# Minibinder design against the type III chaperone ShcF

The target is the type III chaperone protein ShcF from the Pseudomonas syringae group.

Target sequence: MKNSFDLLVDGLAKDYSMPNLPNKKHDNEVYCFTFQSGLEVKIYQDDCRWVHFAATIGKLQDASNDTLSHALQLNNFSLGKPFFTFGMNEEKVGVLHTRIPLIEMNAVEMRKVFEDLLDVAGGIKATFKLS

Starting binder sequence: GNYMTIFLKTAQGDNIEVPLDFFKEGDEEMVRVEIRNETKDRSAVVTASRDDEEKIRDFLEDFFDENGLSDENFLESILRNAVKR

Predicted structure:
Amino acid sequence: MKNSFDLLVDGLAKDYSMPNLPNKKHDNEVYCFTFQSGLEVKIYQDDCRWVHFAATIGKLQDASNDTLSHALQLNNFSLGKPFFTFGMNEEKVGVLHTRIPLIEMNAVEMRKVFEDLLDVAGGIKATFKLS
Amino acid sequence: GNYMTIFLKTAQGDNIEVPLDFFKEGDEEMVRVEIRNETKDRSAVVTASRDDEEKIRDFLEDFFDENGLSDENFLESILRNAVKR
């Protein structure tokens, strides 16, 4: 059975290729949107009813210290909303992440967060030339 | 097990859906990779060890070739999520 989170993802998917999502088989399904640029955006709900958006951007394994220092500066305090954090996973891949309470989400906000994430992730990918 | 669905739209405008179903057989980490071209109503499935990158890659390449798909970033994205590091 689709819950309110799944319906929000359905609406987003229609904007980005998929008129119908498959029937949900698991309570904790991860939705992954993949782009020709190589960008991936994963969207999922945690146990506390927060919606997570995580964009995997590219490998940082060979990044210089200057590049890594600049990437850390992206986490400086901002009054912008949503607040994105940029980090590196265990595989040395750059990940741009935010989370928002499901209760604050609607179709308009879901699309805005997703598009803002794509814009910021694309900028990081271009600036640091990640692949 | 865990479940992920990958969505992508090709340069030709085709809608591709890739359900990944992760499970274990004993100590072996396994994945069932289904790839569906929703636009052309074509699909294929493979079940493989998550350690067997070559088997999964060959499966994806065959599907891409059969469907006229050439998007290397899409293939690598699917492979990266299906294969264990």
């Amino acid at each position: 059975m689709k819950n309110s989170f799944d319906l929000l993802v359905d609406g987003l998917a229609k904007d980005y290729s998929m008129p119908n999502l498959p029937n949900k088989k698991h309570d904790n399904e991860v939705y992954c949107f993949t782009f020709q640029s190589g960008l991936e955006v994963k969207i999922y709900q945690d146990d506390c009813r927060w919606v997570h958006f995580a964009a995997t951007i590219g490998k940082l394994q060979d990044a210089s210290n200057d590049t890594l220092s600049h990437a850390l500066q992206l986490n400086n305090f901002s009054l912008g909303k949503p607040f994105f954090t940029f980090g590196m996973n265990e595989e040395k891949v750059g990940v741009l992440h935010t989370r928002i309470p499901l209760i604050e989400m609607n179709a308009v906000e879901m699309r805005k967060v997703f598009e803002d994430l794509l814009d910021v992730a694309g900028g990081i990918k271009a600036t640091f030339k990640l692949s | 097990g865990n479940y992920m669905t990958i969505f992508l739209k090709t340069a030709q405008g085709d809608n591709i859906e890739v359900p990944l179903d992760f499970f274990k057989e004993g100590d072996e980490e396994m994945v069932r990779v289904e790839i569906r071209n929703e636009t052309k109503d074509r699909s294929a499935v493979v079940t493989a060890s998550r350690d067997d990158e070559e088997k999964i890659r060959d499966f994806l390449e065959d599907f891409f070739d059969e469907n006229g798909l050439s998007d290397e970033n899409f293939l690598e994205s699917i492979l990266r999520n299906a294969v264990k590091r």

Every structure and outcome here is a computed prediction, and none rests on a binding measurement.

## 1. Binder position 81

Serine in place of Asn81 was computed to be strongly unfavorable against the starting design, which remained the reference, the best design so far. From the binder's second helix, Asn81 had hydrogen-bonded to the target's Glu40 and Lys42. The mutant could not be placed reliably, but serine was probably too short to bridge that pair.

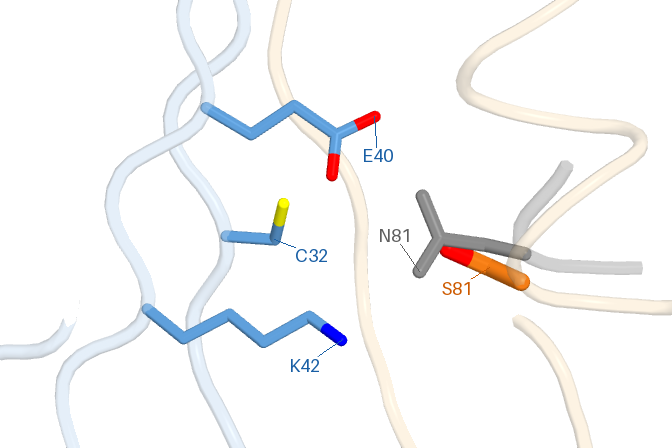
Serine in place of Asn81 near target Cys32, Glu40 and Lys42, with the old side chain gray, the new one orange and target residues blue. The close-ups each come from a single predicted structure, whose polar contacts are dashed; the text follows the consensus of the predictions, so the two can differ.

## 2. Binder positions 6 and 80

Valine in place of Ile6, with leucine in place of Arg80, was computed to be unfavorable. Ile6, on the binder's first strand, had rested against target Cys32, while Arg80, on the second helix, formed a salt bridge with target Glu40. Leucine cannot supply that charge, but the mutant's pose was uncertain and neither substitution could be blamed alone.

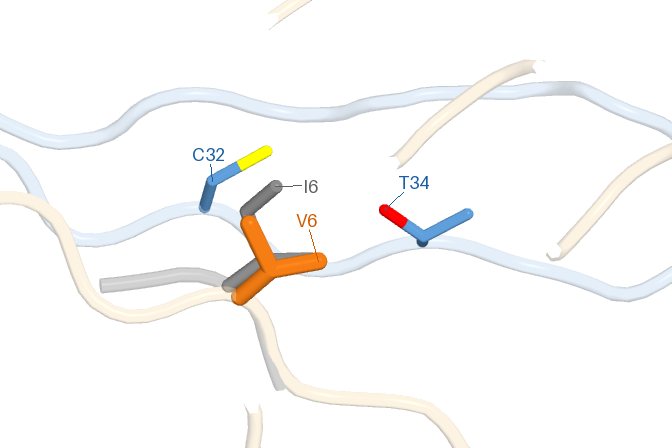
Valine in place of Ile6, with target Cys32 and Thr34.

## 3. Binder position 73

Aspartate in place of Asn73 gave an unfavorable prediction and no dependable pose. This second-helix asparagine had hydrogen-bonded to the backbone of target Gln36 and Ser37 and lain against Ser37 and Gly38. Aspartate has a similar shape but no side-chain hydrogen to donate, which may have suited that loop poorly.

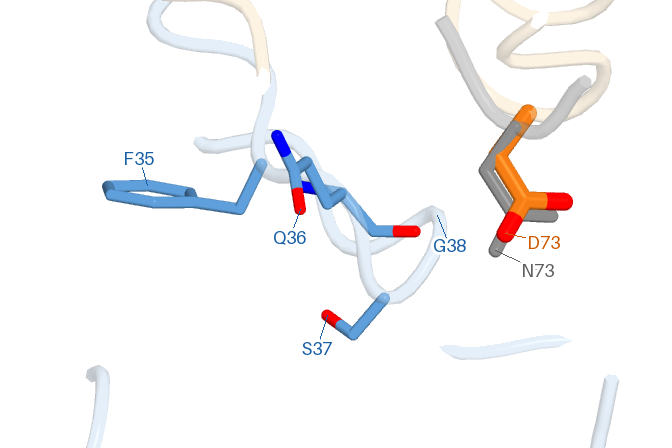
Aspartate in place of Asn73, with target Phe35, Gln36, Ser37 and Gly38.

## 4. Binder positions 4 and 9

The mutant with serine in place of Met4 and asparagine in place of Lys9 was computed to be unfavorable. On the first strand, Met4 had covered target Val30, Cys32 and Lys42, and Lys9 had touched target Ser17. Both replacements were shorter, though without a trustworthy pose their separate effects stayed unknown.

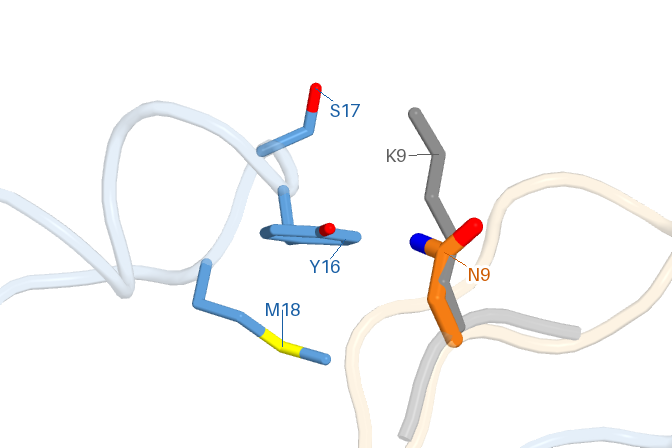
Asparagine in place of Lys9, with target Tyr16, Ser17 and Met18.

## 5. Binder position 8

Phenylalanine in place of Leu8 was computed to be favorable, and this mutant became the reference. The first-strand leucine had only grazed target Thr34, whereas the ring lay against Thr34, Phe35 and Gln36. Binder Lys9 gained a backbone hydrogen bond to target Gln36, while binder Phe74 gave up its contacts with Phe35 and Gln36. The larger side chain may have filled this patch better, although it partly took over a neighbor's role.

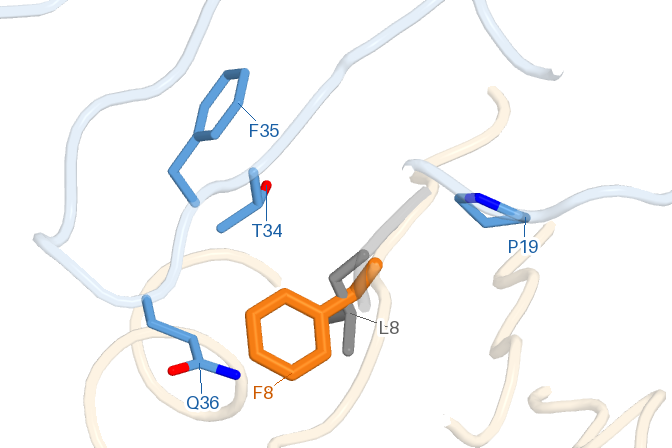
Phenylalanine in place of Leu8, with target Pro19, Thr34, Phe35 and Gln36.

## 6. Binder positions 36 and 73

Aspartate in place of Arg36, with glutamine in place of Asn73, was computed to be neutral and was not kept. Binder position 36, on the third strand, had no lasting target contact either way. Gln73 kept the backbone hydrogen bond to target Gln36 and added another bond to that residue, but lost the one to Ser37, perhaps an even trade. Binder Phe74 replaced Phe8 against target Phe35 and Gln36.

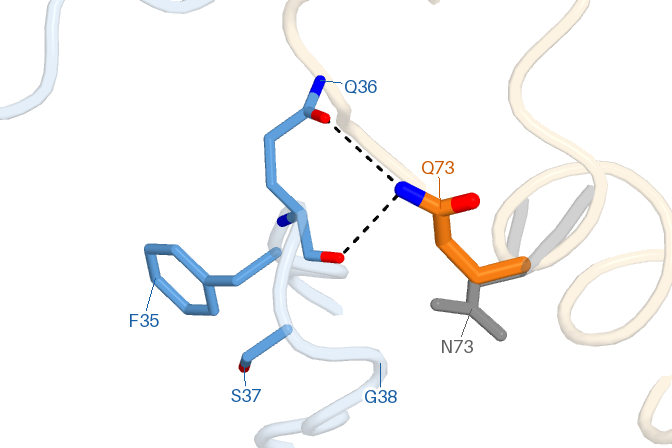
Glutamine in place of Asn73, with target Phe35, Gln36, Ser37 and Gly38.

## 7. Binder position 80

With glutamate in place of Arg80, the computed effect was unfavorable. The salt bridge to target Glu40 disappeared, and Glu80 found no consistent partner. Putting an acid opposite an acid probably forfeited a useful attraction, which would also fit the earlier mutant carrying leucine here.

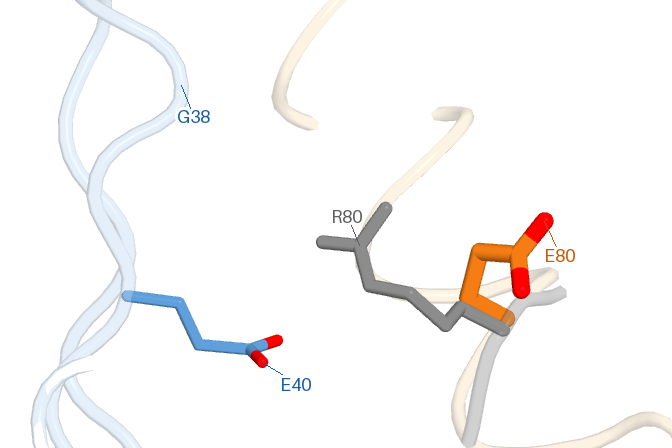
Glutamate in place of Arg80, with target Gly38 and Glu40.

## 8. Binder positions 10 and 15

Histidine in place of Thr10, together with glutamine in place of Asn15, was computed to be strongly unfavorable. Thr10, on the first strand, had just brushed target Gln36, and Asn15, on the second, had leaned on target Pro19. The mutant had no reliable pose, and these modest contacts did not explain so large a setback.

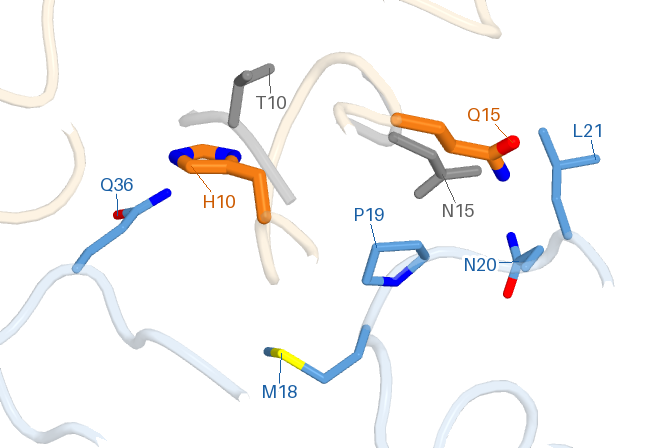
Glutamine in place of Asn15 and histidine in place of Thr10, laid onto the earlier design's pose, with target Met18, Pro19, Asn20, Leu21 and Gln36.

## 9. Binder position 77

Arginine in place of Ser77 came out as strongly unfavorable in the prediction. From the second helix, the serine had hydrogen-bonded to target Thr34 and Glu40. Arginine lay against both but bonded instead to the backbone of target Gly38, and binder Arg80 lost its salt bridge to Glu40. Despite its complementary charge, the long side chain seemed to disrupt a network that a small hydroxyl had fitted.

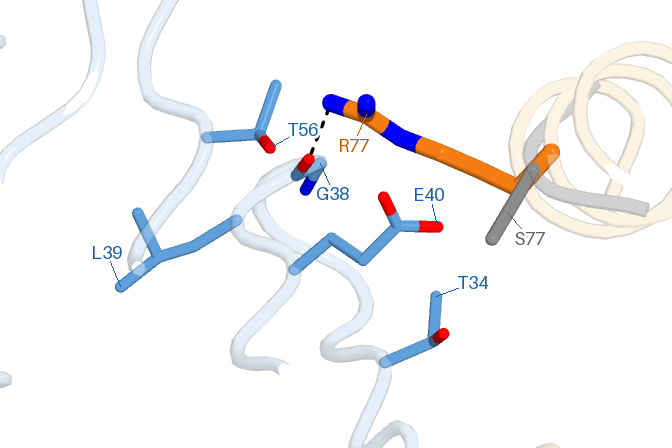
Arginine in place of Ser77, with target Thr34, Gly38, Leu39, Glu40 and Thr56.

## 10. Binder position 81

A strongly unfavorable result was computed for phenylalanine in place of Asn81, and the mutant's placement was uncertain. The ring could not reproduce the hydrogen bonds to target Glu40 and Lys42. Together with the serine result, this suggested a need for both polarity and adequate reach.

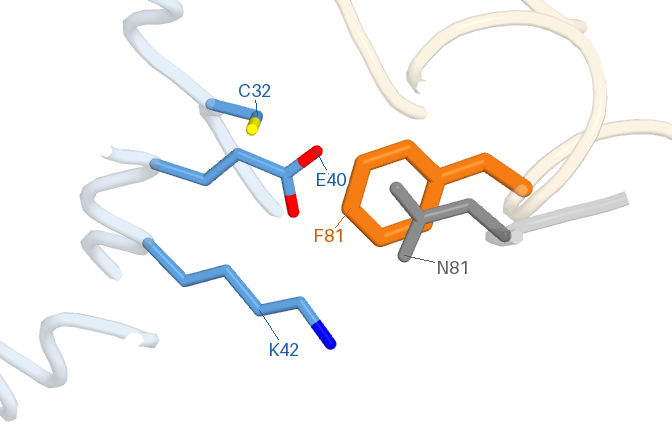
Phenylalanine in place of Asn81, with target Cys32, Glu40 and Lys42.

## 11. Binder position 4

Aspartate in place of Met4 was computed to be strongly unfavorable. Methionine had spread over target Val30, Cys32 and Lys42, and no credible pose emerged without it. A short, charged group is costly to bury against valine and cysteine, and the nearby lysine apparently did not compensate.

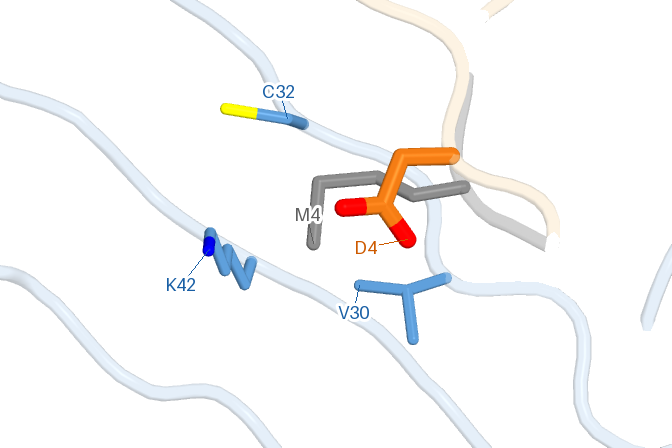
Aspartate in place of Met4, with target Val30, Cys32 and Lys42.

## 12. Binder position 73

For serine in place of Asn73, the prediction was unfavorable. Serine still bonded to the backbone of target Gln36 but no longer reached Ser37 or Gly38. Binder Lys9 lost its bond to target Gln36, binder Phe74 displaced Phe8 from Phe35 and Gln36, and binder Asn15 gained a bond to the backbone of target Ser17. Taken with aspartate and glutamine, the result suggested that a neutral amide suited this position.

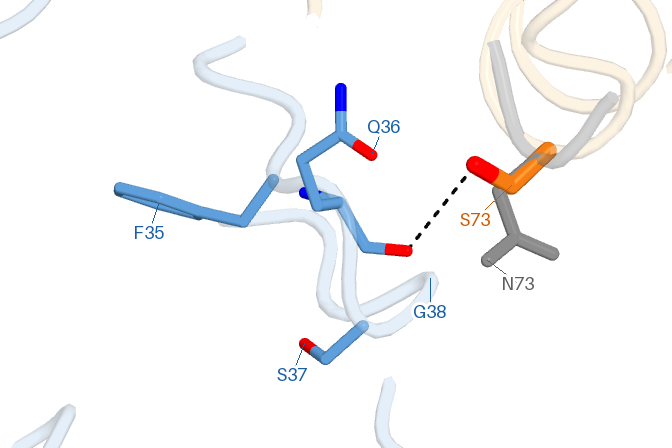
Serine in place of Asn73, with target Phe35, Gln36, Ser37 and Gly38.

## 13. Binder positions 8 and 15

Methionine in place of Phe8, with proline in place of Asn15, made little computed difference, so the reference stood. Met8 touched only target Thr34, leaving Phe35 and Gln36 to binder Phe74, and binder Lys9 lost its bond to Gln36. Pro15 added target Met18 to the existing Pro19 contact. The gains and losses may have canceled.

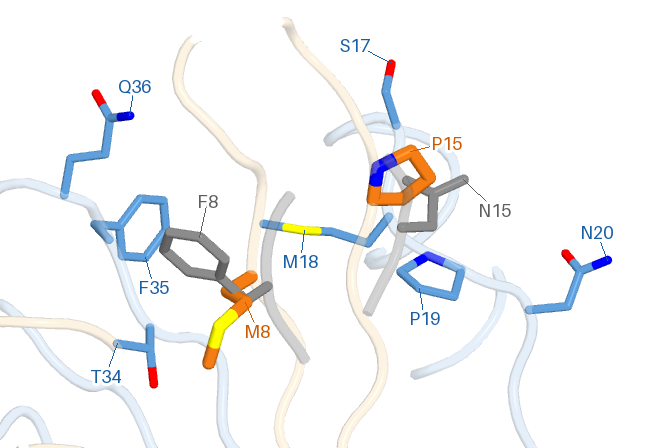
Methionine in place of Phe8 and proline in place of Asn15, with target Met18, Pro19, Thr34, Phe35 and Gln36.

## 14. Binder positions 7 and 15

Isoleucine in place of Phe7, with proline in place of Asn15, was computed to be favorable, and both substitutions entered the reference. Phe7 had contacted target Tyr31 and Phe33; Ile7 met Met18 and Leu21 instead, retaining the first strand's backbone hydrogen bonds to target Cys32 and Thr34. Pro15 again covered target Met18 and Pro19, and binder Phe74 took over Phe35 and Gln36 from Phe8. A better nonpolar fit around Met18 was a plausible cause, but neither substitution was tested alone.

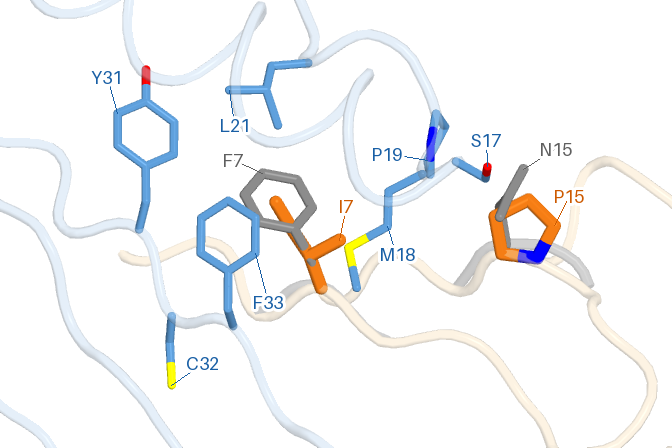
Isoleucine in place of Phe7 and proline in place of Asn15, with target Met18, Pro19, Leu21, Tyr31, Cys32 and Phe33.

## 15. Binder position 4

On its own, serine in place of Met4 was computed to be unfavorable. Where methionine had covered target Val30, Cys32 and Lys42, serine only skimmed Glu29 and Val30. Like the aspartate mutant, this pointed to the value of a long nonpolar side chain over the target's strand.

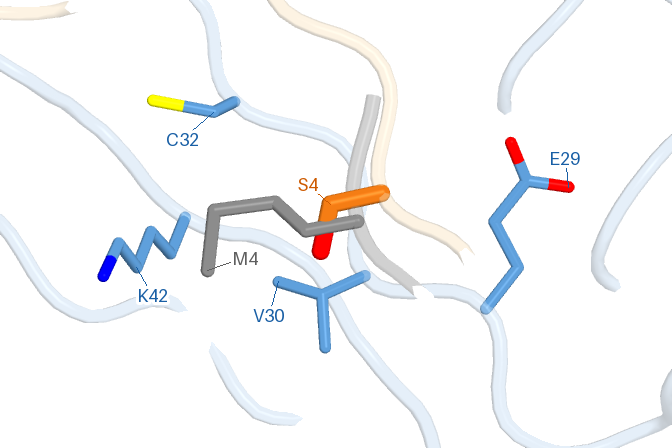
Serine in place of Met4, with target Glu29, Val30, Cys32 and Lys42.

## 16. Binder positions 3 and 6

Aspartate in place of Tyr3, with methionine in place of Ile6, had an unfavorable computed effect. Asp3, on the first strand, kept the backbone pairing with target Val30 and gained a hydrogen bond to His26, but lost tyrosine's contact with Glu29. Met6 still touched target Cys32, while binder Ser77 no longer nestled against target Thr34. An acid near Glu29 or a less rigid residue at position 6 could have been responsible.

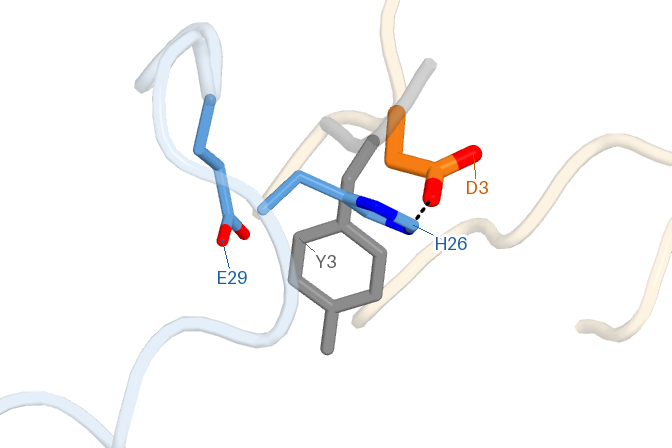
Aspartate in place of Tyr3, with target His26 and Glu29.

## 17. Binder position 17

Isoleucine in place of Glu17 was computed to be favorable and was carried into the reference. The second-strand glutamate had scarcely reached target Pro22, whereas isoleucine settled against it, probably a better match for proline's nonpolar ring. Elsewhere, binder Lys9 gained contact with target Met18, binder Asp71 bonded to target Gln36, and binder Asn73 bonded to the backbone of target Ser37.

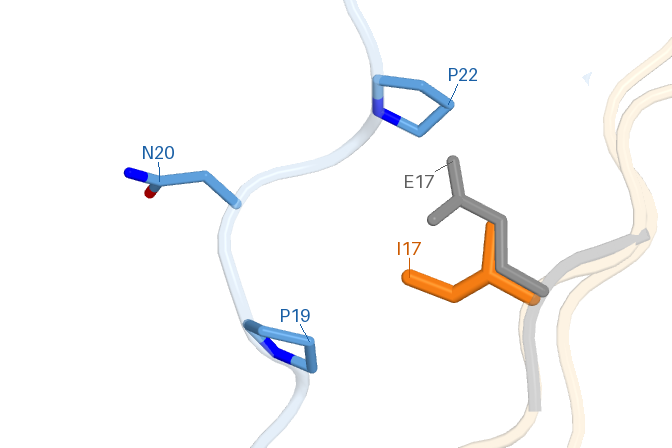
Isoleucine in place of Glu17, with target Pro19, Asn20 and Pro22.

## 18. Binder position 71

The prediction for phenylalanine in place of Asp71 was unfavorable. This loop residue still touched target Gln36 but could no longer hydrogen-bond to it, which may explain the decline. A salt bridge that appeared between binder Arg85 and target Glu91 did not offset the loss.

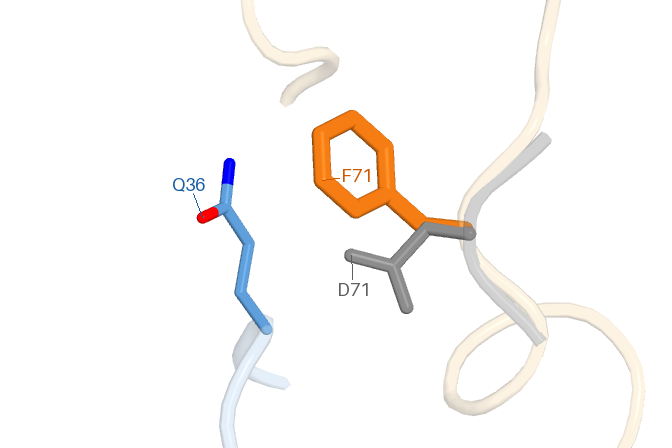
Phenylalanine in place of Asp71, with target Gln36.

## 19. Binder position 85

Asparagine in place of Arg85 was computed to be essentially neutral and was not adopted. The terminal arginine had no persistent target contact in the reference, while asparagine touched and hydrogen-bonded to target Glu91. A bond from a probably mobile chain end may have contributed little.

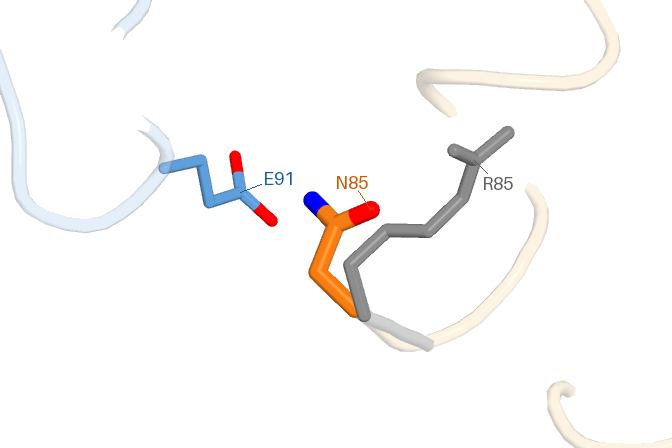
Asparagine in place of Arg85, with target Glu91.

## The final design and what ShcF wants from a binder

The best design was mutant 17, which carried Ile7, Phe8, Pro15 and Ile17. It was computed to be much more favorable than the start, and its interface was modelled with confidence.

Final binder sequence: GNYMTIIFKTAQGDPIIVPLDFFKEGDEEMVRVEIRNETKDRSAVVTASRDDEEKIRDFLEDFFDENGLSDENFLESILRNAVKR

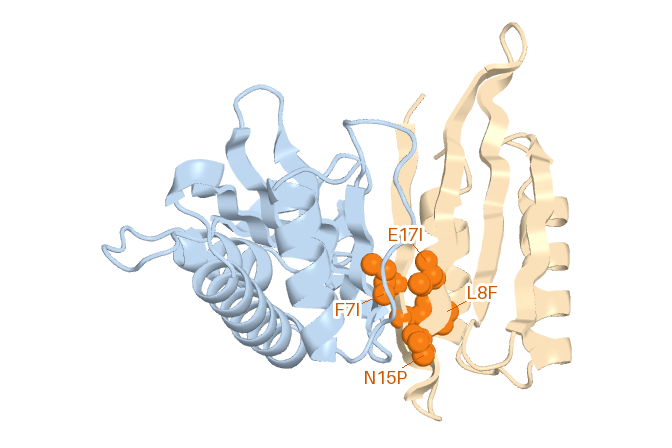
The whole final complex, with the target pale blue, the binder pale orange and the side chains that differ from the start as orange spheres.

The predictions favored a binder strand paired with the target's own, with binder Tyr3, Thr5 and Ile7 making backbone hydrogen bonds to target Val30, Cys32 and Thr34. Along that strand they favored a long nonpolar side chain at position 4, over target Val30 and Cys32, and phenylalanine over leucine at position 8, beside target Thr34. Binder Phe74 ultimately covered target Phe35 and Gln36. The target's loop from Met18 to Pro22 appeared to prefer nonpolar partners: binder Ile17 helped by itself, while Ile7 and Pro15 were supported only as a pair.

Around the second helix, the predictions favored closely matched polar groups. These were a hydrogen-bond partner at binder position 71 for target Gln36, a neutral amide at 73 for the backbone of that target loop, a small hydroxyl at 77 for target Thr34 and Glu40, a positive charge at 80 for Glu40, and asparagine at 81 for Glu40 and Lys42.

The predictions argued against short polar residues at binder position 4, acids at 73 or 80, serine at 73 or 81, arginine at 77, and phenylalanine at 71 or 81.